Designing a minibinder against bacterial dihydrofolate reductase type 5

The starting design is a helical minibinder of 67 residues, modelled with its second and third helices lying against the target, bacterial dihydrofolate reductase type 5. Everything said here about structure and binding comes from computed predictions, not from measurement.

Target sequence: MKVSLMAAKAKNGVIGCGPHIPWSAKGEQLLFKALTYNQWLLVGRKTFESMGALPNRKYAVVTRSAWTADNDNVIVFPSIEEAMYGLAELTDHVIVSGGGEIYRETLPMASTLHISTIDIEPEGDVFFPNIPNTFEVVFEQHFSSNINYCYQIWQKG

Starting binder: DKEEIEKFMYELIDKFEEELETGDLDETFEKILKEVDEFKEKNKGLDEFAFEPVLPKIVYYLEKKFQ

On the binder's second helix, Phe29, Leu33 and Asp37 cover the target's Leu30, Ala34, Tyr37 and Asn38, while Glu30 forms a salt bridge with the target's Arg57. The third helix spans two surfaces. Its Leu55 and Val59 face the target helix that runs from Leu30 to Leu35, and its Phe49, Glu52, Pro53, Pro56, Lys57 and Tyr60 face target strands bearing Phe139, Gln141, Phe143, Tyr151, Ile153 and Gln155. Each variant is built on the running best and compared with it. Substitutions always refer to the binder.

1. Where does the L55V variant land relative to the running best? Below it, in the prediction. Binder Leu55 rests against the target's Ala34 and Leu35, and valine still reaches both. Elsewhere, binder Glu30 loses its salt bridge to target Arg57, and binder Asp37 and Glu52 slip off target Tyr37 and Ile153 respectively. Valine is shorter and less suited to a helix, so it may support the fit of the surrounding residues less well. The starting design remains the running best.

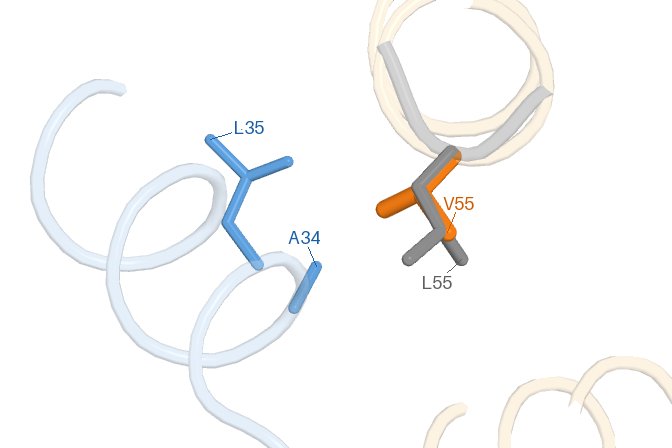
L55V beside the target's Ala34 and Leu35, with the old side chain in gray, the new one in orange and target residues in blue. Dashes in these pictures mark polar contacts in a single prediction; the text follows the consensus of the predictions, so the two can differ.

2. If the P53M variant were made, would it lose grip on the target? No, its predicted grip would tighten greatly. Both residues at binder position 53 touch target Phe139, but methionine offers a longer, flexible side chain that suits an aromatic face. It also restores the backbone NH that proline lacks, which may steady the third helix. The neighbors shift too: binder Phe49 moves from target Gln155 to the nonpolar Val138 and Ile153, and binder Glu30 gains contact with target Tyr37, although binder Glu52 leaves target Lys2 and Ile153. Better nonpolar packing on the strands is a plausible explanation, and P53M is carried forward.

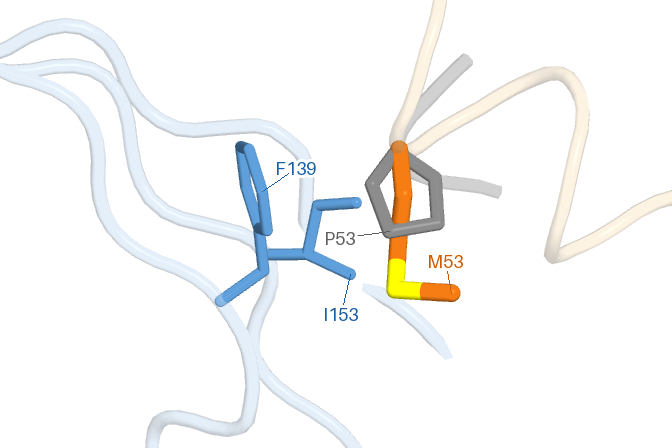
P53M with the target's Phe139 and Ile153.

3. Is binding lost with E48H? No, it is predicted to be preserved. Binder Glu48 only grazes target Gln39, and histidine finds no lasting partner, so little seems to depend on this side chain. Binder Tyr60 and Lys64 pick up contacts with target Ser144, without a clear benefit. Glu48 stays.

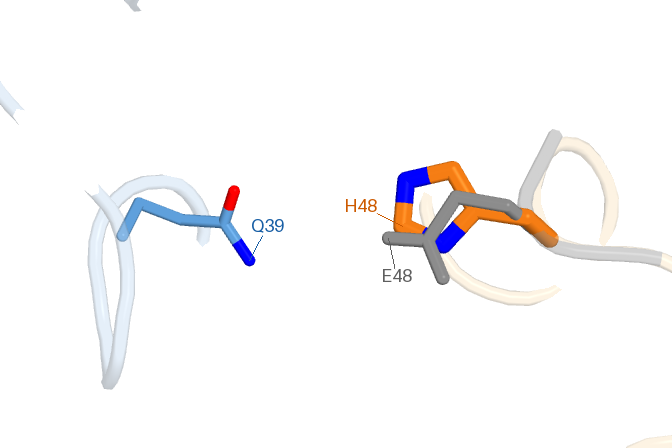
E48H near the target's Gln39.

4. How does the V59N variant compare with the running best? Its modelled binding is far weaker. Binder Val59 nestles among the target's Leu30, Leu31 and Phe143. Asparagine keeps Leu31 and hydrogen-bonds to the backbone of Leu30, but gives up the packing against Leu30 and Phe143. A polar amide sheds water at a cost when it enters such oily surroundings, and the new bond apparently does not repay it. Val59 is retained.

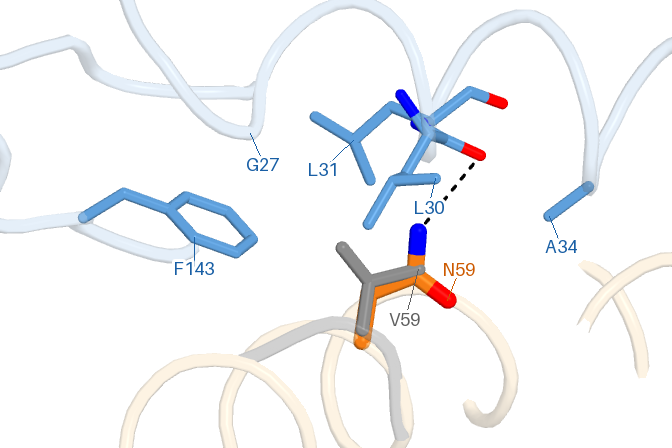
V59N among the target's Gly27, Leu30, Leu31, Ala34 and Phe143.

5. Would the L33H variant lose grip on the target? Yes, its grip is expected to loosen sharply. Binder Leu33 lies across the target's Lys33, Ala34 and Tyr37, where it can meet a methyl group, an aromatic ring and the hydrocarbon part of a lysine. With histidine, the binder cannot be placed reliably, so there are no new contacts to interpret. A rigid, polar ring probably suits this patch poorly, and Leu33 stays.

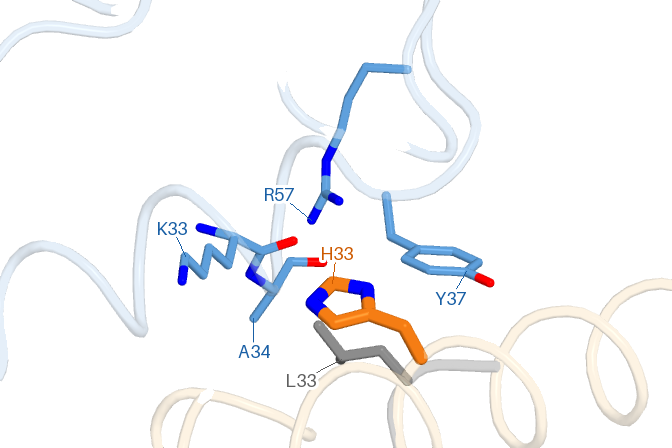
L33H, overlaid on the earlier design's pose, with the target's Lys33, Ala34, Tyr37 and Arg57.

6. Is binding lost with E63Y? No, the prediction has it holding steady. Binder Glu63 touches target Gly27 and hydrogen-bonds to target Tyr149. Tyrosine keeps Gly27, adds the target's Lys26 and hydrogen-bonds to its Ser145 instead. This looks like an even exchange at the edge of the site, and it is not adopted.

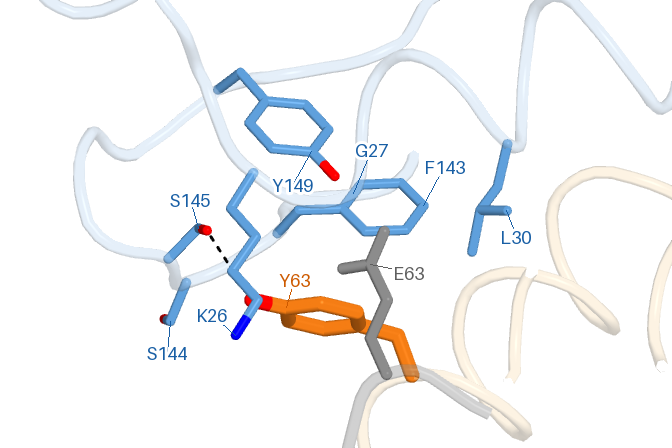
E63Y with nearby target residues, including Lys26, Gly27, Ser145 and Tyr149.

7. Where does the Q67L variant land relative to the running best? On par with it, as computed. Gln67, the binder's last residue, leans on target Lys26, whereas leucine merely brushes the target's Gly27 and Leu30. A nonpolar side chain helps mainly when it is buried, and this chain end seems to offer little cover. Gln67 is kept.

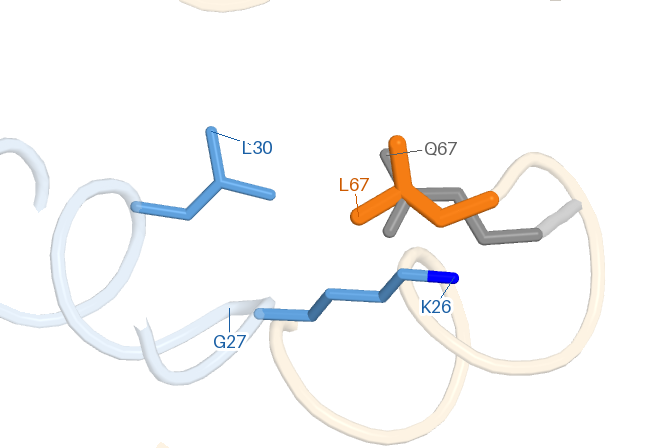
Q67L near the target's Lys26, Gly27 and Leu30.

8. If the E52F variant were made, would its hold on the target weaken? No, its predicted hold would stay about the same. Binder Glu52 sits against target His114, and phenylalanine extends that contact to the target's Leu35 and His93. The ring fits, but touching more of the target does not by itself make a better design. The running best is unchanged.

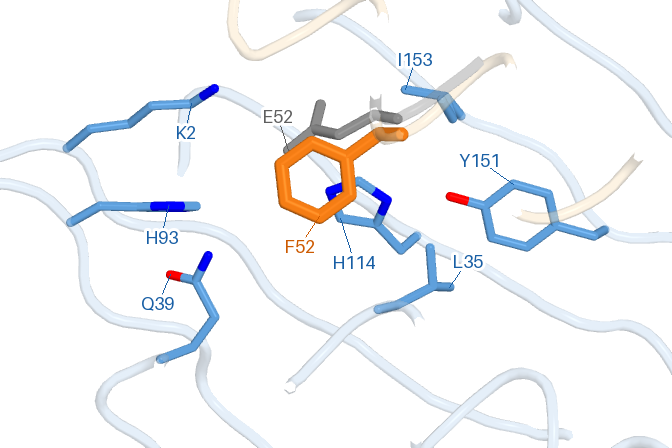
E52F with surrounding target residues, including Leu35, His93 and His114.

9. Is binding lost with L55K+V59S? Yes, predicted binding declines steeply. At binder position 55, lysine still touches target Ala34 but brings a charge to a nonpolar spot. At position 59, serine touches target Leu31 and hydrogen-bonds to its backbone, while the valine's contacts with target Leu30 and Phe143 disappear. The blame cannot be divided between the substitutions, though the result echoes V59N, where a backbone hydrogen bond also came at the expense of nonpolar packing. Neither is kept.

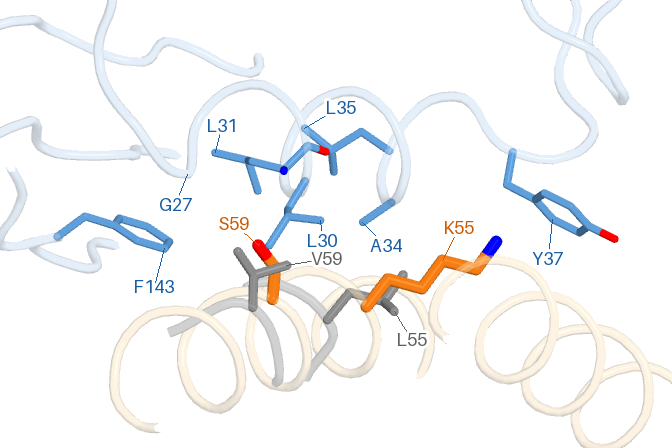
L55K+V59S with nearby target residues, including Leu30, Leu31, Ala34 and Phe143.

10. Where does the L55F variant stand against the running best? Above it, according to the prediction. Like leucine, phenylalanine at binder position 55 rests on target Ala34. Around it, binder Phe29, Val59 and Tyr60 gain contact with target Lys33, Gly27 and Ser144 respectively, while binder Glu63 leaves Gly27. Alanine's small side chain leaves room above it, and a broad ring may fill that space better, which agrees with the setback from the smaller valine. L55F joins P53M in the running best.

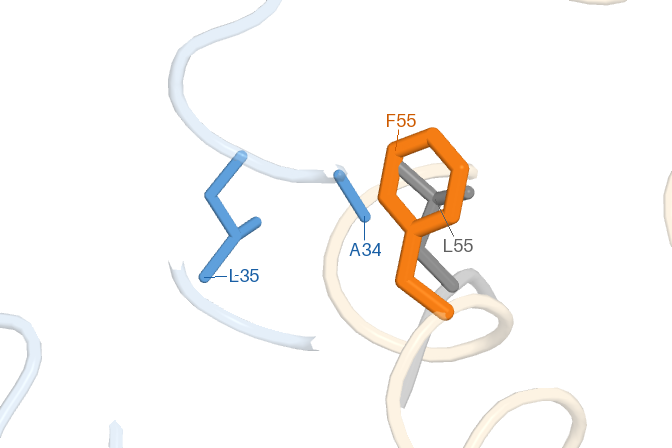
L55F beside the target's Ala34 and Leu35.

11. Would the F49L variant lose grip on the target? No, its modelled grip is much the same. Binder Phe49 covers the target's Val138 and Ile153, and leucine reaches only Ile153. A smaller nonpolar side chain appears sufficient here, but it brings no advantage, so Phe49 stays.

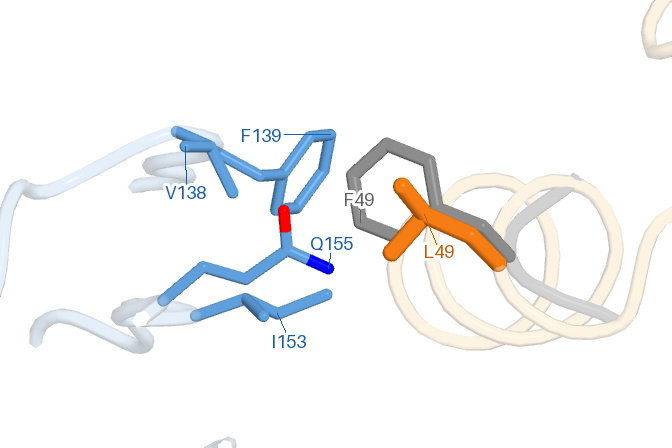
F49L with the target's Val138, Phe139, Ile153 and Gln155.

12. Is binding lost with E52Q? No, it is expected to be maintained. Binder Glu52 now touches the target's Leu35 and His114, and glutamine, similar in shape but uncharged, does the same. Together with E52F, this suggests that the negative charge is dispensable. With nothing gained, Glu52 remains.

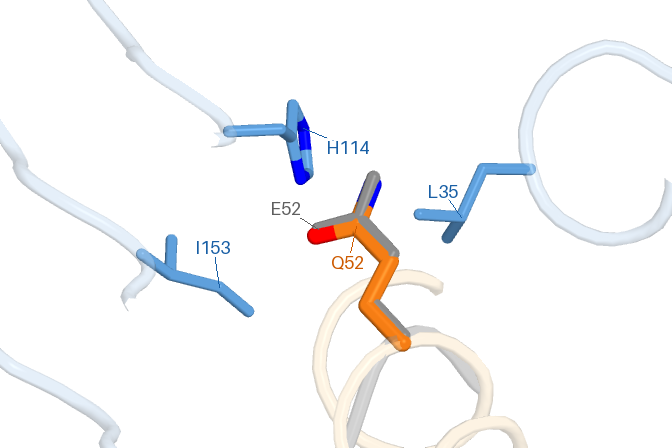
E52Q with the target's Leu35, His114 and Ile153.

13. Where does the P56A variant land relative to the running best? Level with it in predicted binding. Binder Pro56 touches the target's Leu31, Phe139, Gln141, Phe143 and Tyr151, and its backbone hydrogen-bonds to Gln141. Alanine keeps that bond and the packing on Phe139 and Tyr151. Binder Phe49 and Val59 gain contact with target Phe139 and Phe143 respectively, which may offset what alanine gives up. Pro56 is left in place.

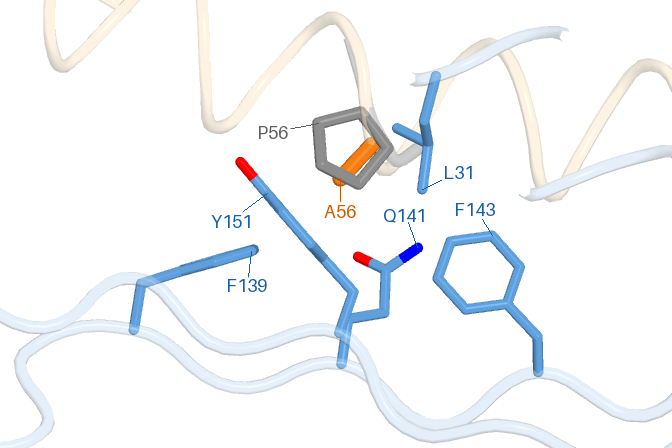
P56A among the target's Leu31, Phe139, Gln141, Phe143 and Tyr151.

14. If the V59Y variant were made, would it lose grip on the target? Yes, its grip is predicted to loosen a great deal. In the running best, binder Val59 fits against the target's Gly27, Leu30 and Leu31. Tyrosine yields no dependable model of the complex, perhaps because its long, hydroxyl-tipped ring cannot fit so close to the target helix. Taken with asparagine and serine, this suggests that the position needs a side chain that is both compact and nonpolar. Val59 stays.

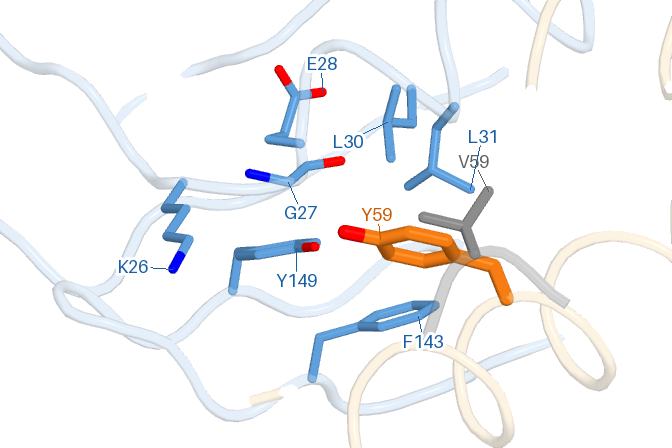
V59Y with nearby target residues, including Gly27, Leu30, Leu31 and Phe143.

15. Is binding lost with D26G+E63A? No, predicted binding improves. Binder Asp26 gives up a salt bridge with target Lys33, and binder Glu63 gives up a hydrogen bond with target Ser145, leaving a glycine and an alanine that hardly touch the target. However, binder Glu30 now pairs with Lys33, the backbone of binder Lys57 hydrogen-bonds to target Gln141, and binder Gln67 bonds to the backbone of target Gly27. Trimming the acidic side chains may let the helices settle more favorably, though neither substitution is tested alone and neither can claim the credit. Both are carried forward.

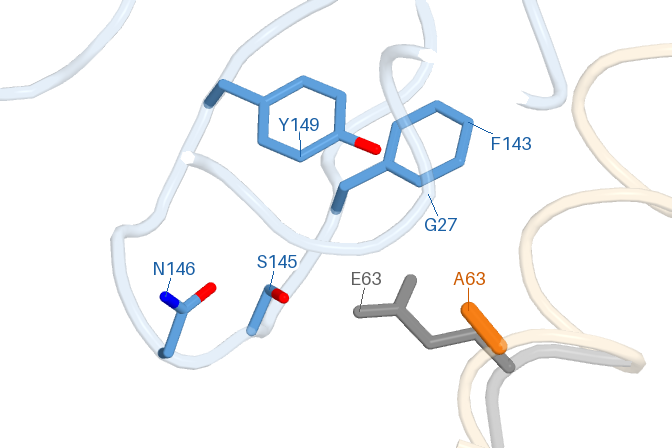
E63A with the target's Gly27, Phe143, Ser145, Asn146 and Tyr149.

16. How does the E3L+M53I variant compare with the running best? It falls far below in the prediction, with no reliable placement on the target. Binder Glu3, on the first helix, has no steady target partner, while binder Met53 lies on target Phe139. Isoleucine branches next to the backbone and may be unable to follow that ring as methionine does. Leucine at position 3 could instead disturb the binder itself, so the cause remains open. Both substitutions are dropped.

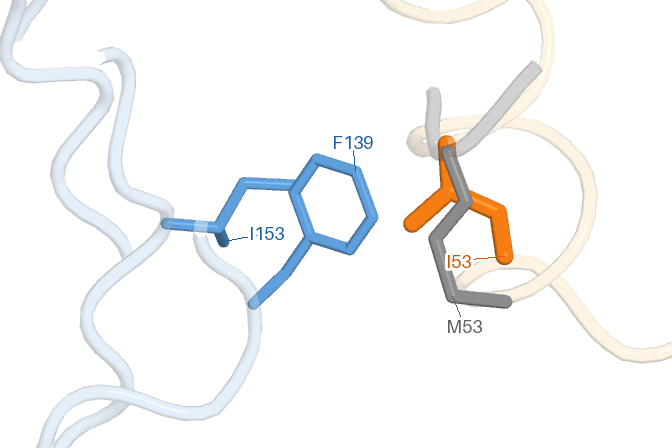
M53I with the target's Phe139 and Ile153.

17. Would F49L loosen the grip now that the binder carries D26G+E63A? No, the computed grip again stays about the same. As before, leucine at binder position 49 keeps target Ile153 and lets go of Val138. The repeat supports the idea that an aromatic ring is optional here. Phe49 is retained.

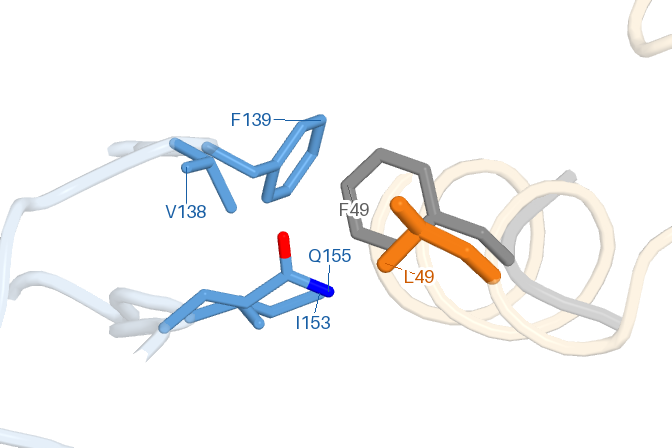
F49L in the binder carrying D26G+E63A, with the target's Val138, Phe139, Ile153 and Gln155.

18. Is binding lost with L25F? Yes, modelled binding drops sharply. Binder Leu25 touches target Leu30, and so does phenylalanine. Further along the same helix, though, binder Phe29 loses target Ala34, and binder Glu30 loses both its salt bridge with target Lys33 and its hydrogen bond with target Asn56. The bulkier ring may push the second helix out of position, and a new contact between binder Phe55 and target Leu35 does not make up for it. Leu25 stays.

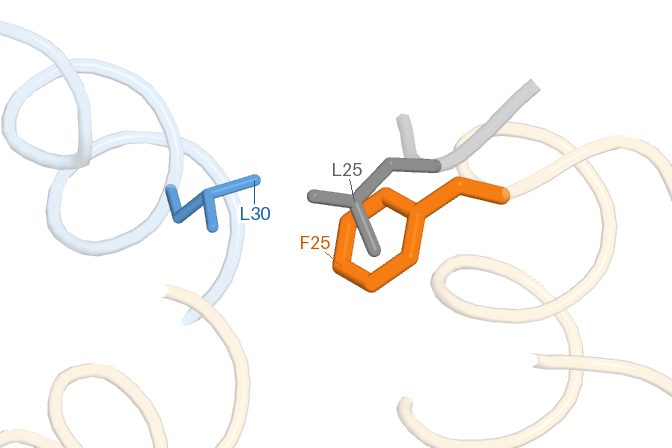
L25F beside the target's Leu30.

The best design overall carries D26G+P53M+L55F+E63A. It is predicted to bind far better than the starting design, and its interface is modelled with confidence.

Final binder: DKEEIEKFMYELIDKFEEELETGDLGETFEKILKEVDEFKEKNKGLDEFAFEMVFPKIVYYLAKKFQ

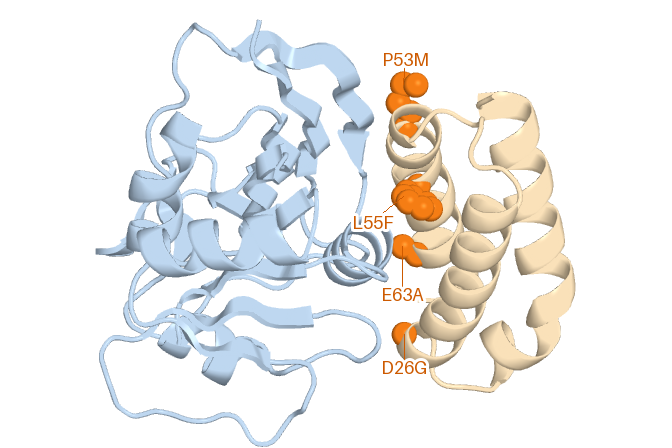
The final complex, with the target in pale blue, the binder in pale orange and the side chains that differ from the start as orange spheres.

Against this target, the predictions favor closely fitted nonpolar side chains on two neighboring surfaces. On the target helix around Leu30, Leu31 and Ala34, they favor leucine at binder positions 25 and 33, a broad phenylalanine at 55 and a compact valine at 59. On the target strands, they favor methionine at binder position 53 against Phe139, and accept phenylalanine or leucine at 49 against Ile153 and proline or alanine at 56 against Phe139 and Tyr151.

Polar contacts frame this core in the final model: binder Glu30 pairs with target Lys33 and Arg57, binder Asp37 bonds to target Asn38, and the third helix bonds to target Gln141 and Ser144. Binder positions 48, 52 and 67 tolerate the changes tried, and small residues at 26 and 63 are favored as a pair. The predictions argue against polar or oversized side chains at 59, histidine at 33, valine at 55 and phenylalanine at 25, and more tentatively against lysine at 55 and isoleucine at 53, each seen only alongside another substitution.